# Designing an antibody against a DUF2283 domain-containing protein

The target is a bacterial DUF2283 domain-containing protein: MKLNYHPDTDSLYIDLSERPSVESREVSEGVVLDYDSSGRLVGIDIDNAANKVELQKLILSKLPGKIETDAA

The starting antibody Fv, numbered sequentially along each chain: VH: EVQLVESGGGLVQPGRSLRLSCTASGFTFSNYFMSWVRQAPGKGLEWVAEIRDEIRGSHTEYAESVKGRFTISRDDSKSIVYLQMNSLRTEDTALYYCTRFNRGSSGGSGSSFVGMDVWGKGTTVTVSS VL: DIQMTQSPSSVSASVGDRVTITCRASQSVETRLNWYQQKPGKAPKLLIYAASNLQSGVPSRFSGSGSGTDFTLTISSLQPEDFASYFCQQHKIRPYTFGGGTKVEME

Structure prediction before any mutation:
């Protein structure tokens, strides 16, 4: 799972899977869910993200696996 | 002015390869999905391939007719999208358009999905013995 | 794959006529339906997106309607520059698919 934030467009993308996205649904203004062919979620796309989520602090609790940060 | 300019088309024999290029200008290329659409002589339009922007994973999708033979890629530093076409067949003969796919942004005035809002003039690929 | 069936395949019309073109999808595409104009030797040009929204710079004589499976493009009063081919396209489900086109030609 990758969290990608683009400051210039204020867009947050949560990439949940390498599976192909076949359908996208806007569930609220500027919030789009991407689904694969079996209806499983593969991505979350949040536009105007600073007004919708608190980007200054990320708290991760009890997640399995390794946590990596990408400075670039 | 928003522009897409394709190049690299030509006449080739079946089984050979070509690489198409599409140079973009007048917009922030790295923020958009890019696609290829083709039109055979006297026929309708066929979607060929798509590549997402980097923030959305740079994922690629292909029409079944080209899957395994064609590869879409992009170079955001040069604002270029490519279509590598291998194992060309006579059925691949077409005018190939580069398109910008606009997912839109929330503005409160309708759908966030605009679709293929900018098209190049196309580059012709002819696959003939 | 979603099949897009467009009718008529051609229409002969005169300047000033009202022209109606229909497009039917094999399953619901909601409002993710675009209309394009293509003149001979030219690239397609976006006219209508999201079924009914007029693209910037497109004359108001063009209008789109419908949702789900049945869609209509209307030219309220045909002008000389409107003799062209018109295509619908869905972009809800990959692969994105186009209608077969409608050629609007001078009577």
């Amino acid at each position: 799972m990758k969290l990608n934030y683009h400051p210039d467009t204020d867009s947050l993308y949560i990439d949940l899977s390498e599976r192909p996205s076949v359908e996208s649904r806007e569930v609220s203004e500027g919030v789009v869910l991407d689904y694969d062919s079996s209806g499983r979620l593969v991505g979350i796309d949040i536009d105007n993200a600073a007004n919708k989520v608190e980007l200054q602090k990320l708290i991760l609790s009890k997640l399995p696996g390794k946590i990596e940060t990408d400075a670039a | 002015e928003v522009q897409l300019v394709e190049s690299g088309g030509g006449l080739v024999q079946p089984g050979r390869s070509l690489r198409l290029s599409c140079t973009a200008s007048g917009f922030t290329f790295s923020n958009y999905f890019m696609s290829w659409v083709r039109q055979a002589p006297g026929k309708g339009l066929e979607w060929v391939a798509e590549i997402r922007d980097e923030i959305r994973g740079s994922h690629t999708e292909y029409a079944e007719s080209v899957k395994g033979r064609f590869t879409i890629s992009r170079d955001d530093s040069k604002s270029i999208v490519y279509l590598q076409m291998n194992s060309l067949r006579t059925e691949d003969t077409a005018l190939y358009y580069c398109t910008r796919f606009n997912r839109g942004s929330s503005g409160g005035s309708g759908s966030s999905f605009v679709g293929m809002d900018v098209w190049g003039k196309g580059t012709t690929v002819t696959v003939s013995s | 794959d979603i099949q897009m069936t467009q009718s008529p395949s051609s229409v002969s019309a005169s300047v000033g006529d009202r022209v109606t073109i229909t497009c039917r999808a094999s399953q619901s595409v909601e409002t993710r339906l675009n209309w394009y104009q293509q003149k001979p030797g030219k690239a397609p040009k976006l006219l209508i997106y999201a079924a009914s929204n007029l693209q910037s710079g497109v004359p108001s004589r063009f209008s789109g309607s419908g949702s789900g499976t049945d869609f209509t493009l209307t030219i309220s009063s045909l002008q000389p520059e409107d003799f062209a081919s018109y295509f619908c396209q869905q972009h809800k489900i990959r692969p994105y698919t186009f209608g077969g086109g409608t050629k609007v030609e001078m009577e």

Every structure and binding effect described here is a computer prediction rather than a measurement.

## Variant 1

Problem: How does heavy N31Y + heavy S58G + light R32M compare with the starting design, the first parent sequence?

Solution: Predicted affinity is about the same, so the parent sequence stays. Heavy Y31 rests against target H6 and D8 and hydrogen-bonds to D8, where asparagine hardly reached the surface. Light M32 trades a hydrogen bond to the target S24 backbone for packing, and heavy position 58 makes no lasting contact either way. Heavy H59 loses its bond to target D15, so gains and losses may cancel.

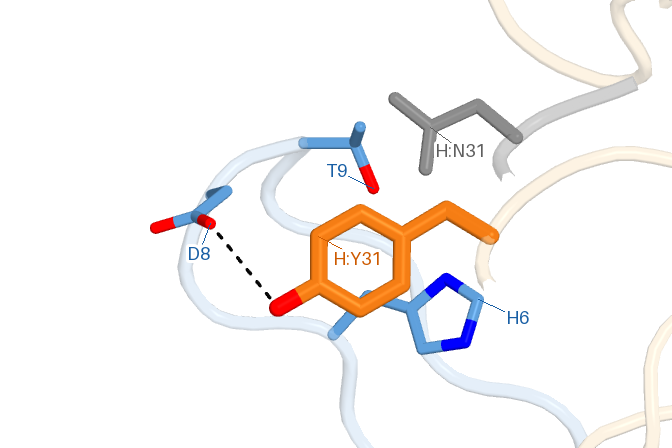
Heavy N31Y beside target H6, D8 and T9, with the old side chain gray, the new one orange and target residues blue. Throughout, dashed lines are the polar contacts of just the one model drawn; the description keeps to bonds found in a majority of the models.

## Variant 2

Problem: What does heavy F113Y + light R32N + light K92L do?

Solution: It roughly ties in the prediction and is not kept. Heavy Y113 covers target S24 and V32 as phenylalanine did. The shorter light N32 loses the bond to target S24, while light L92 exchanges a salt bridge with target E23 for packing along E23 and R25.

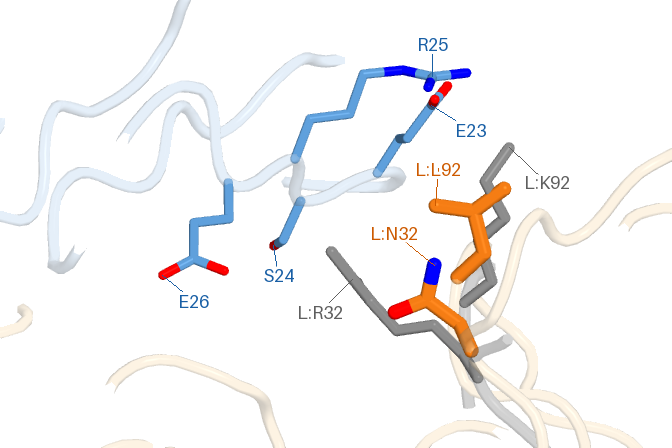
Light K92L and R32N near target E23, S24, R25 and E26.

## Variant 3

Problem: How does heavy G57R + heavy S105G + light R32M + light K92L fare?

Solution: It comes out ahead in the prediction and becomes the parent sequence. Where glycine only grazed target D15, heavy R57 forms a salt bridge, bonds to the S17 backbone and lies against E18, despite the like charge of target K2 nearby. Light L92 gives up lysine's salt bridge to pack against target E23 and R25, adding a backbone bond to S24. Heavy G105 and light M32 make only glancing contact.

The pose shifts, and heavy R52 leaves target Y13 and D34 for S21. Arginine's reach into an acidic patch plausibly helps, but no replacement is tested alone.

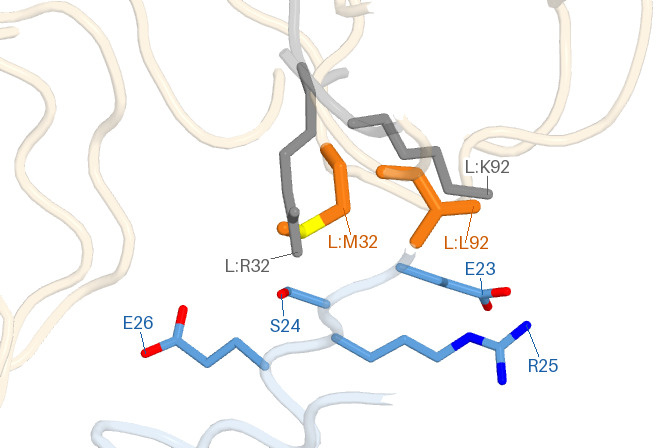
Light K92L and R32M beside target E23 through E26.

## Variant 4

Problem: What follows from heavy N31R + G104Q + F113Y?

Solution: Predicted affinity falls sharply, and the variant is dropped. In the parent sequence, heavy N31 and G104 scarcely meet the target, while heavy F113 covers target S24, E26 and V32. The variant has no reliable modelled pose, and since heavy Y113 was tolerated in variant 2, the contacts offer no clear explanation.

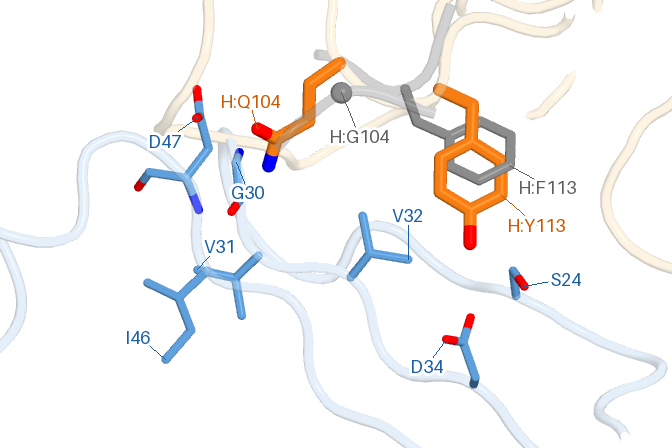
Heavy F113Y and G104Q, overlaid on the parent pose near target S24, V32, D34 and D47.

## Variant 5

Problem: Where does heavy R57G + G105S + S111Y stand against the parent sequence?

Solution: It comes out far behind in the prediction and is discarded, with no dependable pose. Glycine at heavy 57 cannot bridge to target D15. Heavy S111 had shared a backbone hydrogen bond with target G30, a close approach that may leave little room for tyrosine.

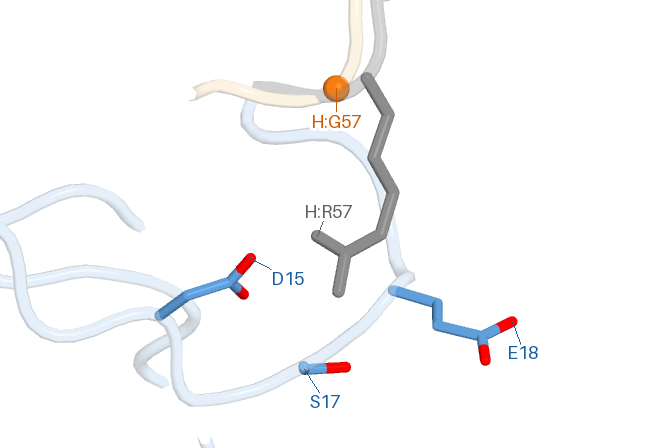
Heavy R57G, overlaid on the parent pose near target D15, S17 and E18.

## Variant 6

Problem: What is the effect of heavy N31D + S106W + S111Y?

Solution: It is predicted to diminish binding greatly and is not kept. Heavy S106 had nestled against target H6 while bonding to S11 and D45. Without a trustworthy pose, reasons are tentative: two bulky rings may crowd the heavy CDR3 loop, and heavy D31 may repel target D8.

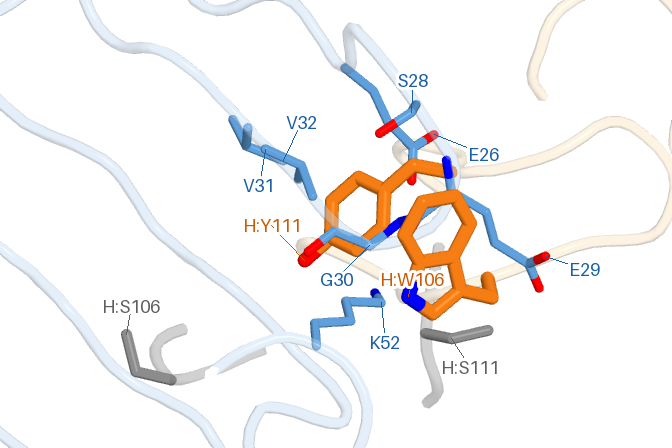
Heavy S111Y and S106W, overlaid on the parent pose near target E26, E29 and G30.

## Variant 7

Problem: How does heavy I55Q + S106Q + S111Y + F113K perform?

Solution: Predicted affinity falls steeply, leaving the parent sequence in place. No convincing complex emerges. Heavy I55 had packed against target H6 and Y13, and heavy F113 against V32 and its neighbours. Polar replacements probably weaken both patches, though heavy S111Y is again a suspect.

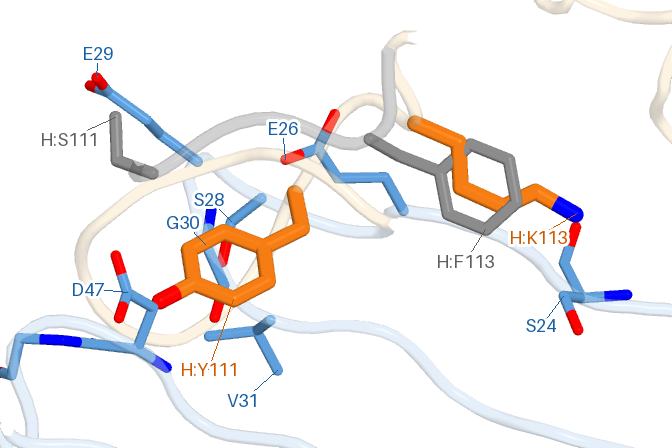
Heavy S111Y and F113K, overlaid on the parent pose near target S24, E26 and G30.

## Variant 8

Problem: What happens with heavy G105D + S111Y + F113R?

Solution: This variant comes out far behind in the prediction and is set aside. Its pose is uncertain. Heavy D105 puts negative charge where glycine skimmed target D45 and D47, and heavy R113 removes the ring covering target V32. Either could hurt, as could tyrosine at heavy 111.

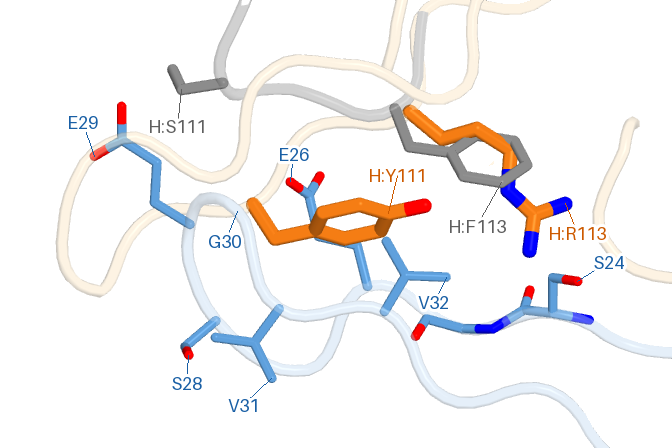
Heavy S111Y and F113R, overlaid on the parent pose near target E26, G30 and V32.

## Variant 9

Problem: How does heavy R56A + R57G + G107I compare?

Solution: It is predicted to diminish binding severely, so the parent sequence stands. The two arginines had paired with target D45 and D15 and leaned on Y13 and E18. Losing both may explain why no firm pose is found, although isoleucine could also constrain the loop at heavy 107.

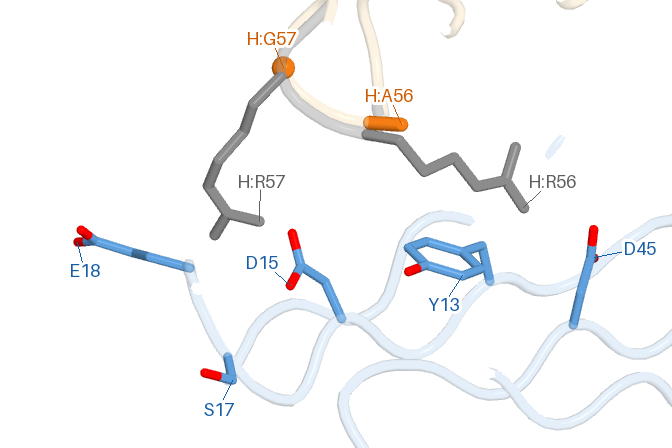
Heavy R57G and R56A, overlaid on the parent pose near target Y13, D15, E18 and D45.

## Variant 10

Problem: What results from heavy N31R + heavy G104Q + light H91V?

Solution: Predicted affinity rises, and this becomes the parent sequence. Heavy N31 only brushed target D8, whereas the longer, positive arginine forms a salt bridge with it, packs against H6 and hydrogen-bonds to T9. Heavy Q104 and light V91 remain marginal contacts. Heavy S111 gains a bond to target E26 as heavy S106 loses its bonds to D45.

Heavy R31 is the most visible gain, but both heavy replacements also appeared in variant 4, so their value seems to depend on the surrounding residues.

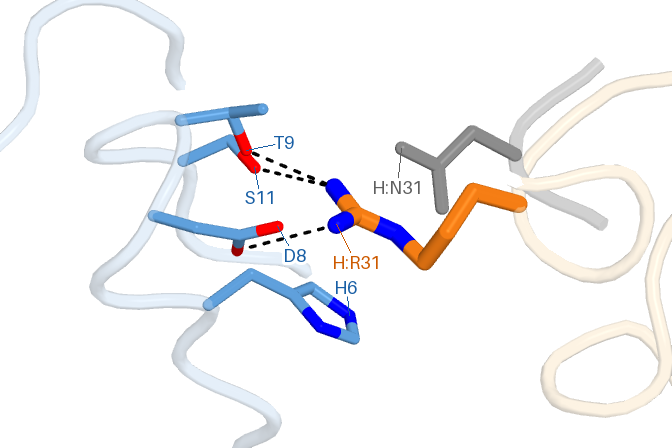
Heavy N31R beside target H6, D8, T9 and S11.

## Variant 11

Problem: How does heavy R56A + heavy Q104T + light E30Y fare?

Solution: It comes out far behind in the prediction and is dropped. The replacements remove two salt bridges, heavy R56 to target D45 and light E30 to target R25. Lost charge pairing is a likely cause, though there is no reliable pose to inspect.

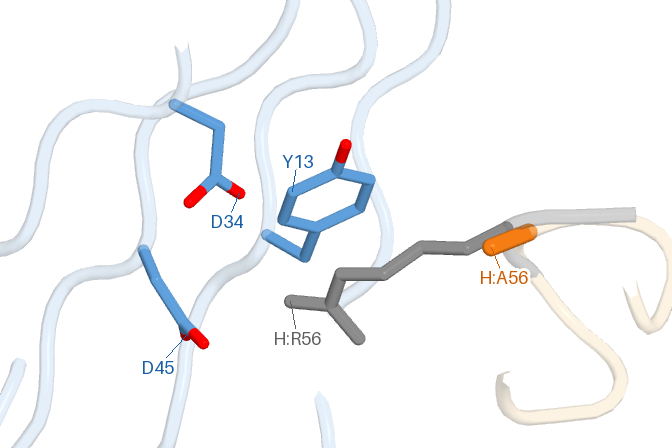
Heavy R56A, overlaid on the parent pose near target Y13, D34 and D45.

## Variant 12

Problem: What does heavy R31D + heavy S111T + light E30G + light L92I do?

Solution: Predicted affinity falls, and the parent sequence is retained. Heavy D31 loses the links to target D8 and T9, and light G30 loses the bridge to R25. Light I92 keeps its backbone bond to target S24 but not leucine's packing. Heavy T111 bonds to target D47 instead of E26, which heavy S112 also releases. New contacts from heavy I55 and Q104 apparently fail to compensate.

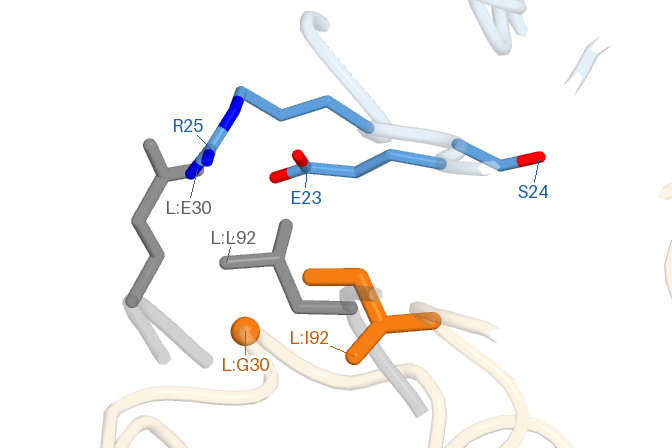
Light L92I and E30G near target E23, S24 and R25.

## Variant 13

Problem: Where does heavy I55V + R57G + G107S + S111Y stand?

Solution: It is predicted to diminish binding greatly and is discarded. Valine shortens a side chain that spanned target N4, H6 and Y13, while heavy 107 had no stable contact. As in variant 5, the pose is unresolved, and losing the bridge to target D15 cannot be separated from enlarging heavy 111.

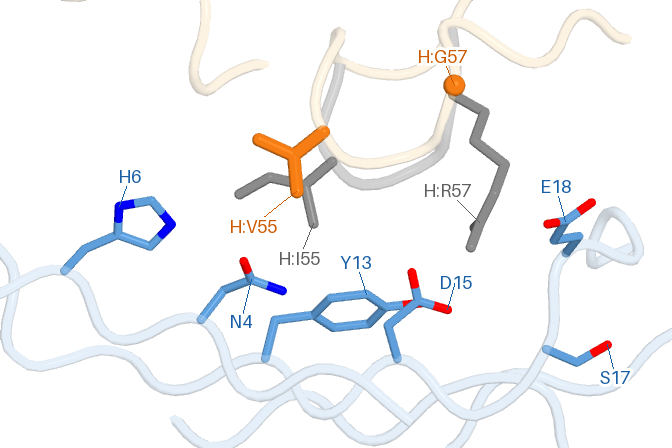
Heavy I55V and R57G, overlaid on the parent pose near target N4, Y13, D15 and E18.

## Variant 14

Problem: What follows from heavy R56Y + H59Q + Q104N + S112H?

Solution: Predicted affinity falls sharply, so nothing is carried forward. Tyrosine lacks the charge that paired heavy R56 with target D45. Heavy H59 had contacted target E18 and P20, and heavy S112 had bonded to E26 through both backbone and side chain. Disturbing any of these might explain the lack of a credible pose.

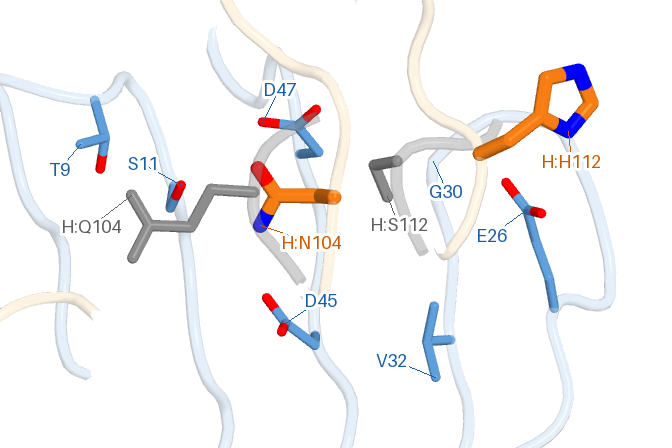
Heavy S112H and Q104N with target T9, E26, D45 and D47.

## Variant 15

Problem: How does heavy R52Q + heavy F113Y + light Y96S perform?

Solution: It is predicted to boost binding and becomes the parent sequence. Heavy Q52 keeps the bond to the target S21 backbone but drops the one to its side chain. Heavy Y113 covers the same target S24, E26 and V32, and light S96 gives up a faint contact with S24.

These contacts do not explain the gain. Smaller residues at heavy 52 and light 96 might help accommodate the tyrosine, but that is conjecture.

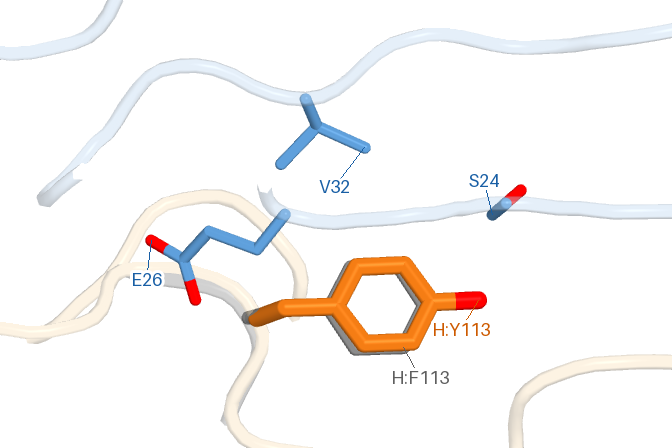
Heavy F113Y beside target S24, E26 and V32.

## Variant 16

Problem: What is the effect of heavy R31D + heavy I55V + heavy Q104G + light L92I?

Solution: The variant comes out behind in the prediction and is not kept. Heavy D31 faces target D8 with a like charge in place of a salt bridge. Heavy V55 retains target Y13 but loses N4, light I92 retains R25 but loses E23, and heavy 104 stays peripheral. Heavy S111 and S112 also lose their bonds to target E26. Repulsion and thinner contact probably combine.

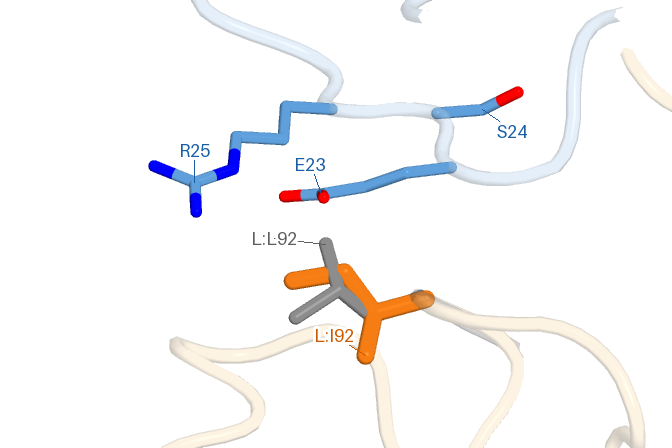
Light L92I near target E23, S24 and R25.

## The resulting design

Variant 15 is the best overall, carrying the replacements from variants 3, 10 and 15. It comes out far ahead of the start in the prediction, with moderate confidence in its modelled interface.

Its sequence: VH: EVQLVESGGGLVQPGRSLRLSCTASGFTFSRYFMSWVRQAPGKGLEWVAEIQDEIRRSHTEYAESVKGRFTISRDDSKSIVYLQMNSLRTEDTALYYCTRFNRQGSGGSGSSYVGMDVWGKGTTVTVSS VL: DIQMTQSPSSVSASVGDRVTITCRASQSVETMLNWYQQKPGKAPKLLIYAASNLQSGVPSRFSGSGSGTDFTLTISSLQPEDFASYFCQQVLIRPSTFGGGTKVEME

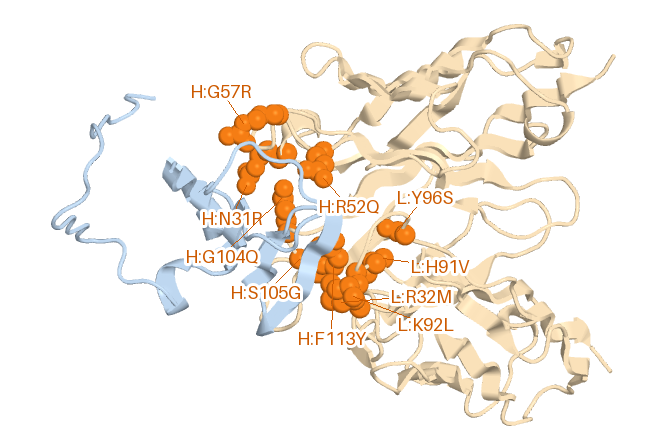
The whole final complex, with the target pale blue, the binder pale orange and side chains that differ from the start as orange spheres.

## What this target wants

The predictions favor long, positive side chains facing the target's aspartates: heavy R31 at D8, heavy R57 at D15, and heavy R56 and R103 at D34 and D45. Charge matching is local, since light E30 pairs with target R25 and neutral glutamine serves at heavy 52.

For packing, they favor isoleucine at heavy 55 against target N4 and Y13, an aromatic ring at heavy 113 over S24, E26 and V32, and leucine at light 92 along E23 and R25. Small, polar heavy S111 and S112 bond to target E26, while the backbones of light L92 and R94 pair with the target strand at S24 and V22.

The predictions disfavor variants that remove heavy R56, heavy R57 or light E30, put aspartate at heavy 31 or 105, enlarge heavy S106, or place tyrosine at heavy 111 or a positive charge at heavy 113. These lessons come from grouped replacements, so combinations need checking: all three replacements of variant 4, which falls far behind, are present in the best predicted design.